# Nanobody design review: a plant LOV domain

## The starting design

The target is a putative LOV domain-containing protein from green plants (Viridiplantae), and the sequence may cover just one domain.

Target sequence: MDLATTVERIQQNFVISDPGLPDCPIVFASDGFLELTGYSREDILGRNCRFLQGPDTDPETVAKLRQAVQQCSEVTVRILNYKKDGSPFWNLLTVAPMADVVGTARFYIGVQVDVTAETGQTVT

Starting nanobody (VHH): EVQLVESGGGLVQPGRSLTLSCAASGFTSSINWAGWYRQAPGKQRELVAGIGDGGTYYADSVKGRFTISRDNAKNSIYLQMNSLRPEDTALYYCAAPDNRRSASYWGQGTQVTVSS

Nothing here is measured in a lab: the structures are computed, and each effect is judged by how a structure prediction model rates the interface. Residues are numbered sequentially along each chain, without an antibody numbering scheme.

The starting nanobody has no reliably predicted position on the target, so its contacts cannot be assigned. Each trial modifies the parent, meaning the best design so far, and is compared with it. All substitutions are in the binder.

## The binder's CDR loops

Trial 1 makes Gly52Asn/Ala95Tyr/Pro97Ala, adding an amide to CDR2 while CDR3 gains an aromatic ring and loses a proline. The variant ranks lower, and no single substitution can be blamed.

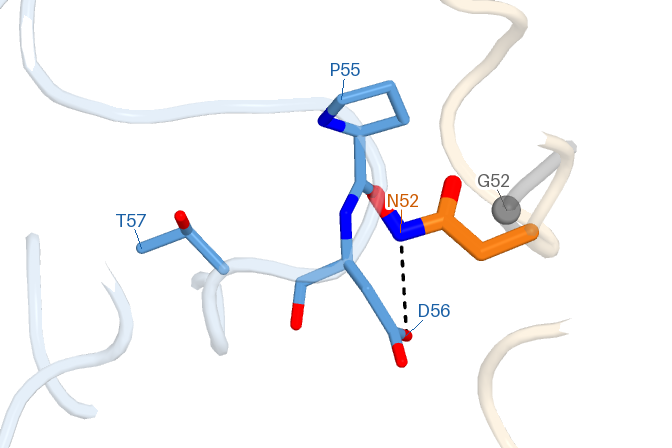
Gly52Asn near target Pro55, Asp56 and Thr57 (blue), with the parent overlaid on the variant's pose, the old side chain gray and the new one orange. Here and below, any dashes link polar atoms that lie close in one sampled model; the description keeps to bonds found in a majority of the models.

Trial 2, Tyr57Asn, exchanges a CDR2 aromatic ring for a small amide. Predicted affinity is lower, with no dependable contacts to explain why.

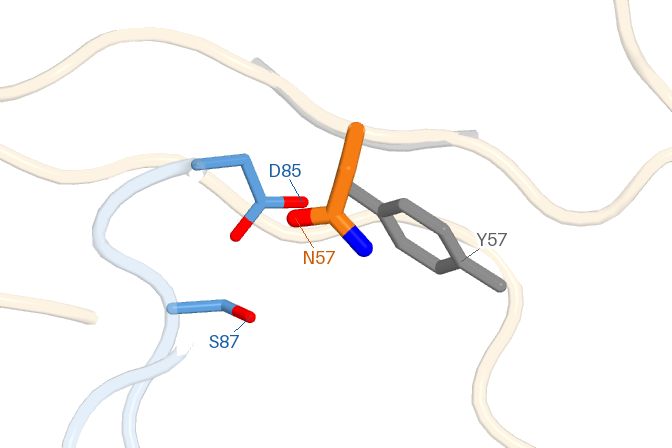
Tyr57Asn overlaid in the variant's pose, near target Asp85 and Ser87.

Trial 3 makes a similar exchange in CDR1, Trp33Asn, removing a bulky indole. This is predicted to impair binding, and the binder's placement stays uncertain.

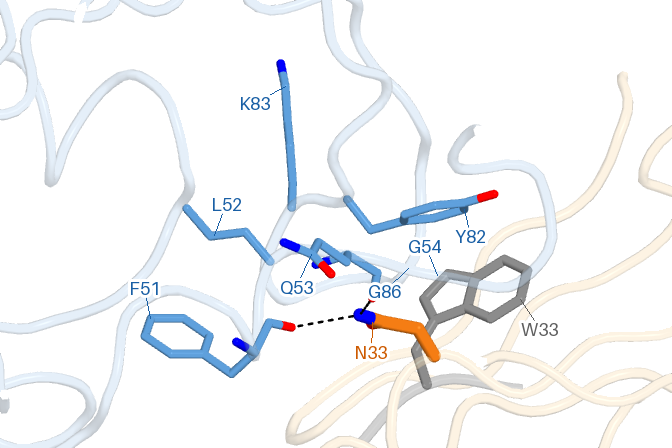
Trp33Asn with target Phe51, Gln53 and Tyr82.

In trial 4, Ser104Met replaces a small CDR3 hydroxyl side chain with a longer, hydrophobic one. The design ranks below the parent.

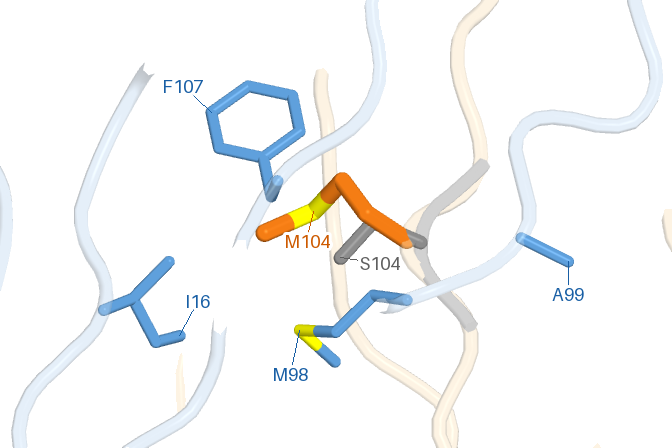
Ser104Met overlaid in the variant's pose, near target Ile16, Met98 and Phe107.

Trial 5 puts a negative charge at the same position with Ser104Asp. Predicted affinity falls. Serine is preferred to both replacements, though neither model is reliable enough to show why.

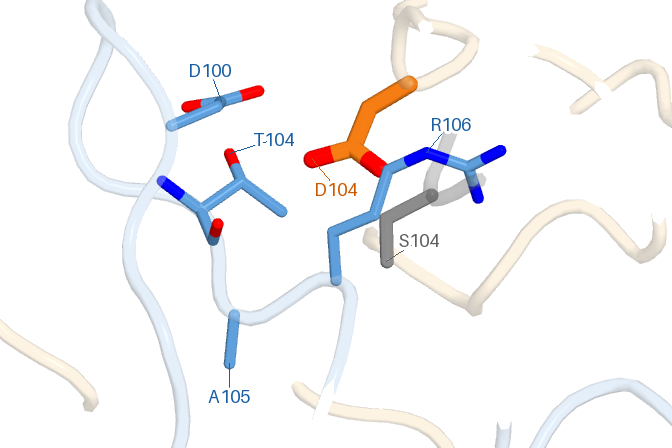
Ser104Asp overlaid in the variant's pose, near target Asp100 and Arg106.

Trial 6, Asp53Ile, trades a CDR2 carboxylate for a branched hydrocarbon. The variant is predicted to bind more weakly.

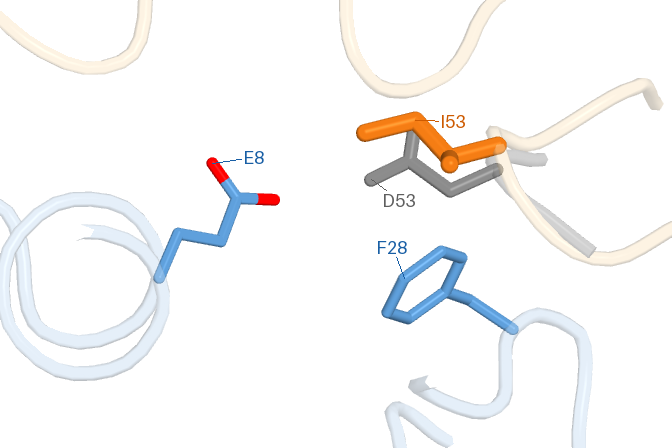
Asp53Ile overlaid in the variant's pose, near target Glu8 and Phe28.

One residue along, trial 7 makes Gly54Thr. It ranks lower. Glycine permits backbone turns that threonine disfavors, a possible cause that the uncertain structure cannot confirm.

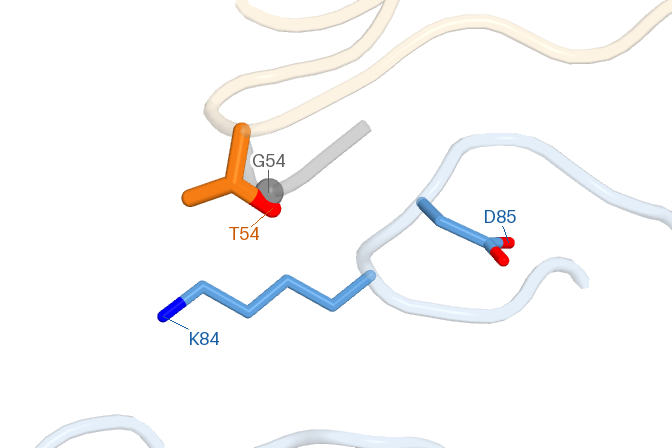
Gly54Thr with target Lys84 and Asp85.

Trial 8, Gly55Arg/Tyr57Phe/Ser102Asp, adds a positive charge and removes a hydroxyl in CDR2, and adds a negative charge in CDR3. Together these are predicted to impair binding.

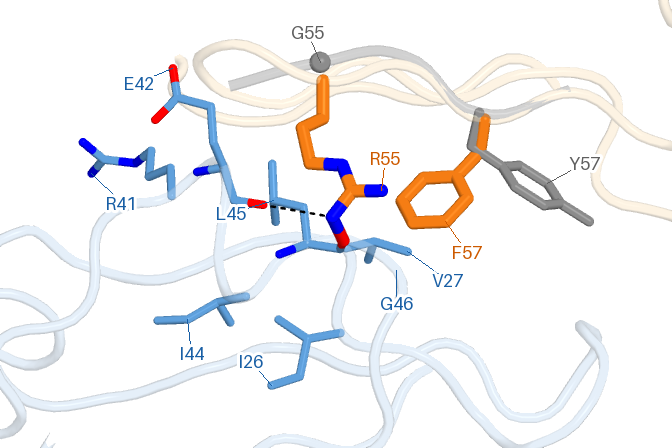
Gly55Arg/Tyr57Phe overlaid in the variant's pose, near target Ile26, Arg41, Glu42 and Leu45.

Trial 9 combines an acid in CDR1 with two aromatic rings in CDR3: Asn32Asp/Pro97Phe/Ser102Phe. Predicted affinity is lower, and the individual effects cannot be separated.

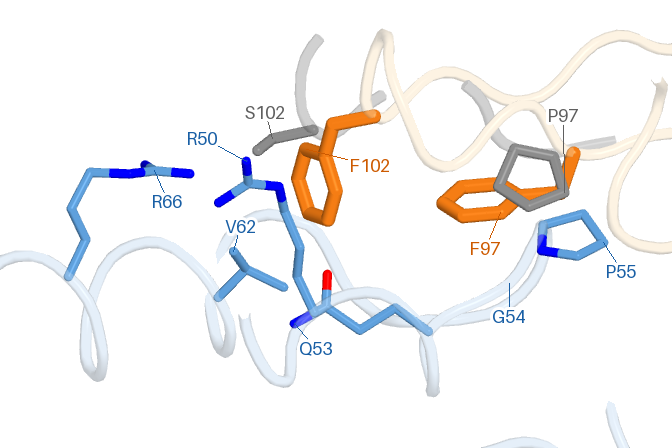
Pro97Phe/Ser102Phe with target Arg50, Gln53, Pro55 and Arg66.

Trial 10, Asp53Gly, removes the acidic CDR2 side chain altogether. It ranks lower. Since isoleucine also loses here, the carboxylate itself may be useful.

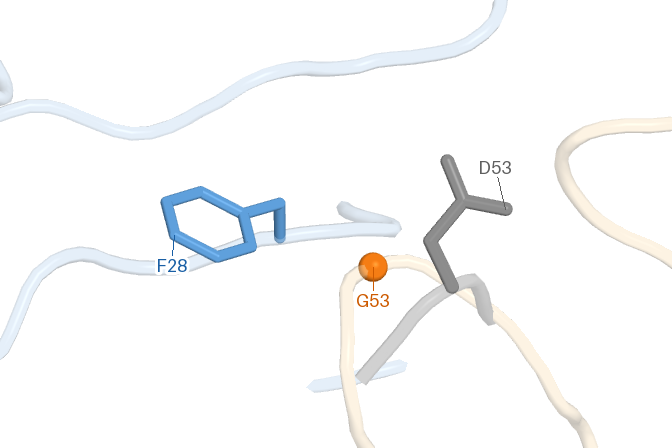
Asp53Gly overlaid in the variant's pose, near target Phe28.

In trial 11, Thr56Leu makes a polar CDR2 position larger and more hydrophobic. Weaker binding is predicted, without a clear structural cause.

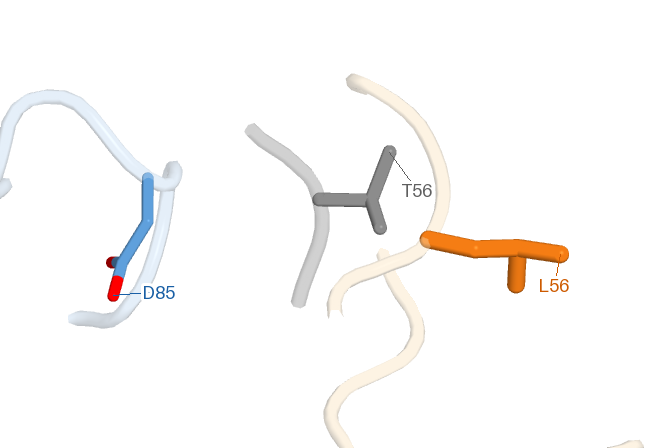
Thr56Leu with target Asp85.

Trial 12, Tyr57Gln, replaces the CDR2 tyrosine with an amide slightly longer than asparagine. The variant ranks lower and, like those before it, cannot be placed with confidence. The starting design is still the parent.

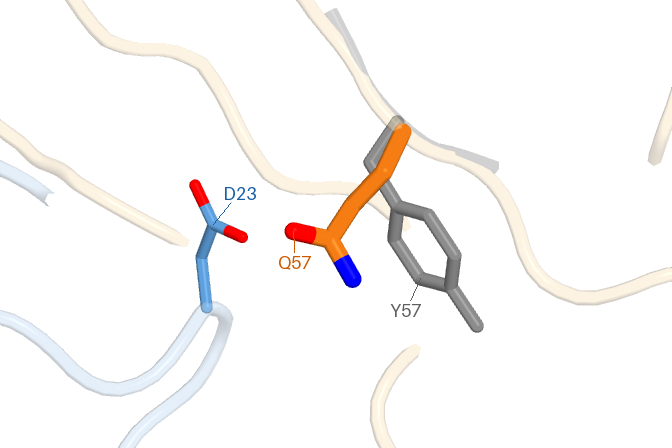
Tyr57Gln overlaid in the variant's pose, near target Asp23.

Trial 13, Trp33Asn/Tyr57Asn/Asn99Leu, turns aromatic residues in CDR1 and CDR2 into amides and a CDR3 amide into a hydrophobic residue. Predicted affinity is far higher, and this design becomes the parent.

The binder now has a defined pose. Its Asn33 hydrogen-bonds to the backbone of target Phe51 and Gln53 and rests against target Tyr82. Binder Asn57 hydrogen-bonds to the backbone of target Asp85 and Gly86 and lies against Ser87, where a turn leads into a strand. Binder Leu99 meets target Arg50 and Phe51, in a helix, and Gln53 just beyond it.

Short amides plausibly suit this exposed backbone because they can approach closely and pair with it. Yet each asparagine substitution ranks lower alone, and Asn99Leu is not tested alone, so the gain belongs to the combination.

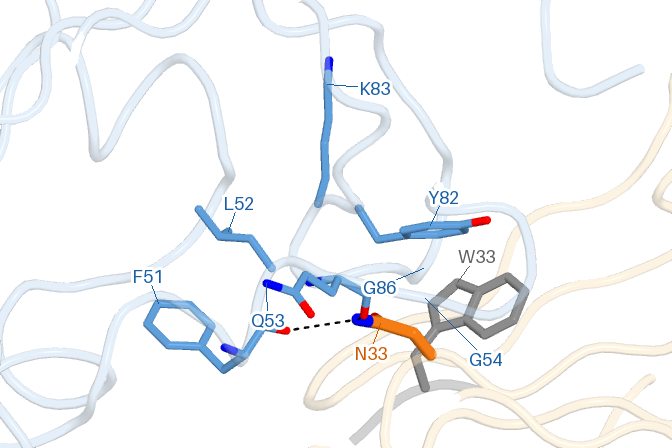
Trp33Asn with target Phe51, Gln53, Tyr82 and Gly86.

## The target's Arg50–Phe51 patch and nearby loops

Trial 14 makes Asn32Asp/Pro97Leu/Leu99Ile. In the parent, binder Asn32 only grazes target Tyr39, Pro97 lies against target Gly54 and Pro55, and Leu99 covers target Arg50, Phe51 and Gln53. The variant is predicted to bind far more weakly and is dropped. Its placement is no longer reliable. The added charge, the loss of proline's rigidity or the altered branching at position 99 could each contribute.

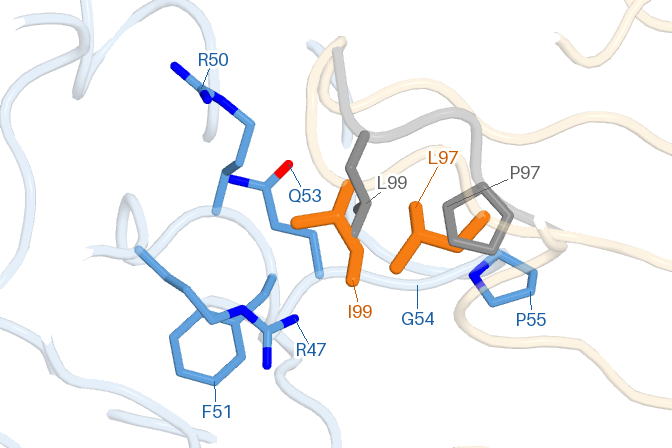
Pro97Leu/Leu99Ile overlaid in the parent's pose, near target Arg50, Phe51, Gly54 and Pro55.

Trial 15, Leu99Glu, puts an acid where the binder's leucine touches target Arg50, Phe51 and Gln53. It is predicted to improve binding and is carried forward. Glu99 still lies against target Arg50 and Phe51 and forms a salt bridge with target Arg47, though the Gln53 contact goes. Binder Ser102 also gains a hydrogen bond to target Arg50. Glutamate probably suits this basic patch because its methylene groups preserve packing while its tip supplies the complementary charge.

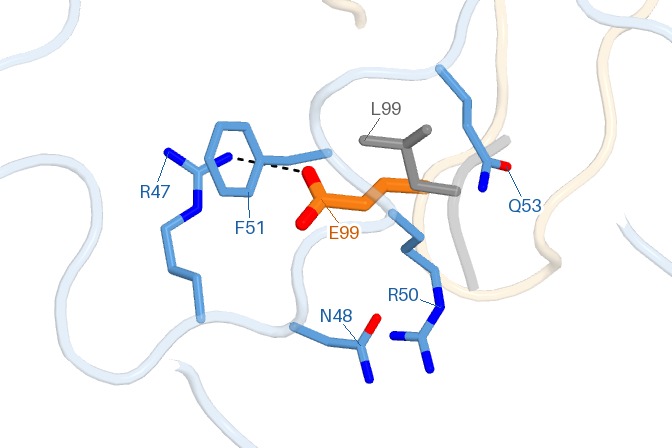
Leu99Glu with target Arg47, Arg50 and Phe51.

Trial 16 makes Asp53Thr/Gly55Glu/Glu99Ile. Binder Asp53 touches and hydrogen-bonds to target Tyr39, forms a salt bridge with target Arg47, and pairs backbone to backbone with target Lys84. Binder Gly55 just brushes target Lys84 and Asp85, while Glu99 engages target Arg47, Arg50 and Phe51.

Predicted affinity is far lower, so the parent stays. The variant has no trustworthy pose. Removing both acidic partners of target Arg47 is a likely cause, although the new glutamate near target Asp85 may also be unfavorable.

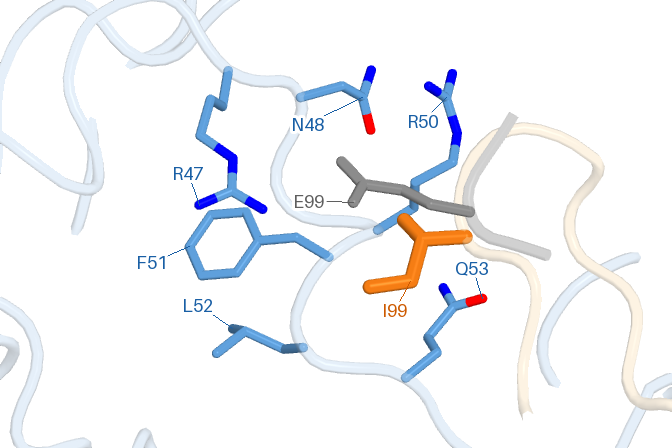
Glu99Ile overlaid in the parent's pose, near target Arg47, Arg50 and Phe51.

## The target's Gln53–Asp56 loop

Trial 17, Pro97Phe, replaces the CDR3 proline that rests on target Gly54 and Pro55. The design is predicted to bind more tightly and becomes the parent. Phe97 lies against target Gln53 and Gly54. Binder Asn32 and Ser104 gain hydrogen bonds to the backbone of target Phe51 and Pro55, respectively, and binder Trp106 now touches target Asp56. The bond from binder Ser102 to target Arg50 is lost.

A flat ring may fit the backbone left exposed at the target's glycine, and the surrounding changes suggest that the loops settle differently. The same substitution is part of the lower-ranking trial 9, but with other substitutions and a parent that lacks a defined pose.

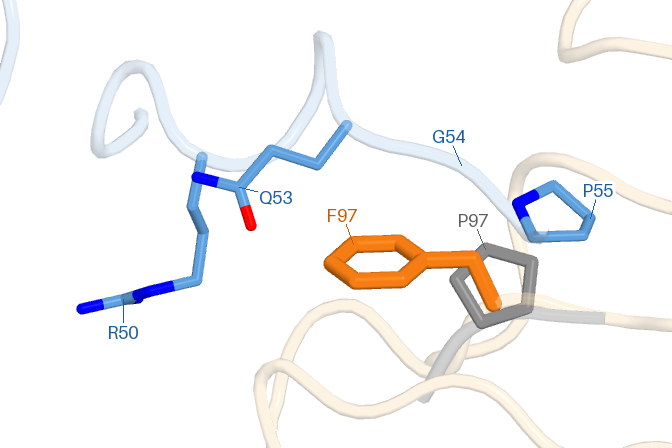
Pro97Phe with target Arg50, Gln53, Gly54 and Pro55.

Trial 18, Ala95Val, enlarges a residue at the base of CDR3 that contacts target Pro55. It ranks far lower and is not kept. Valine still touches Pro55, and binder Tyr37 gains a hydrogen bond to target Asp56. However, binder Asn32 and Asn33 lose their bonds to the backbone of target Phe51, and binder Leu47 parts from target Pro88. The extra bulk probably shifts the binder enough to disturb these more distant contacts.

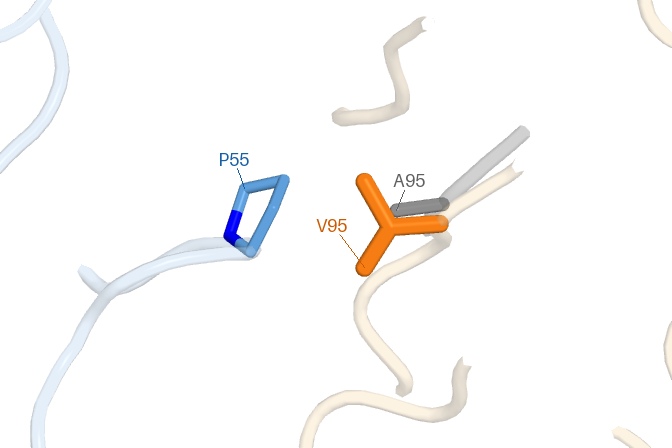
Ala95Val with target Pro55.

## The whole interface

The best design overall comes from trial 17. It carries Trp33Asn/Tyr57Asn/Pro97Phe/Asn99Glu relative to the start, ranks far higher, and has a confidently predicted interface.

Final sequence: EVQLVESGGGLVQPGRSLTLSCAASGFTSSINNAGWYRQAPGKQRELVAGIGDGGTNYADSVKGRFTISRDNAKNSIYLQMNSLRPEDTALYYCAAFDERRSASYWGQGTQVTVSS

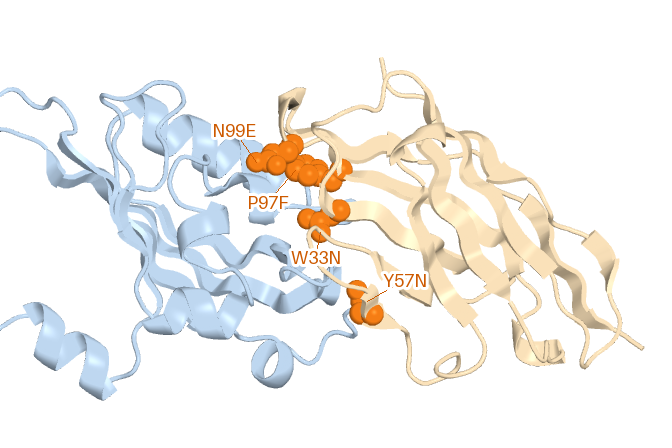
The final complex, with the target pale blue, the binder pale orange and side chains that differ from the start as orange spheres.

The predictions favor a binder that meets this target's exposed backbone with small polar residues. Binder Asn32 and Asn33 do so around target Phe51, Asn57 at target Asp85 and Gly86, and Ser104 at target Gly54 and Pro55. The asparagines at 33 and 57 are favored as part of a combination that also changes position 99.

Acidic side chains are preferred at binder positions 53 and 99, where both pair with target Arg47. The backbone of binder Asp53 and Gly54 also bonds to that of target Lys84.

Around the target's Gln53–Asp56 loop, the predictions favor phenylalanine at binder position 97 and a small alanine at 95. The binder's framework contributes too, although no trial varies it: Tyr37 and Trp106 touch target Pro55, Arg45 forms a salt bridge with target Asp56, and Leu47 meets target Pro88.

The predictions argue against adding branched bulk at binder position 95, replacing the acids that face target Arg47, and dismissing a substitution solely because it ranks lower in a binder with no settled pose.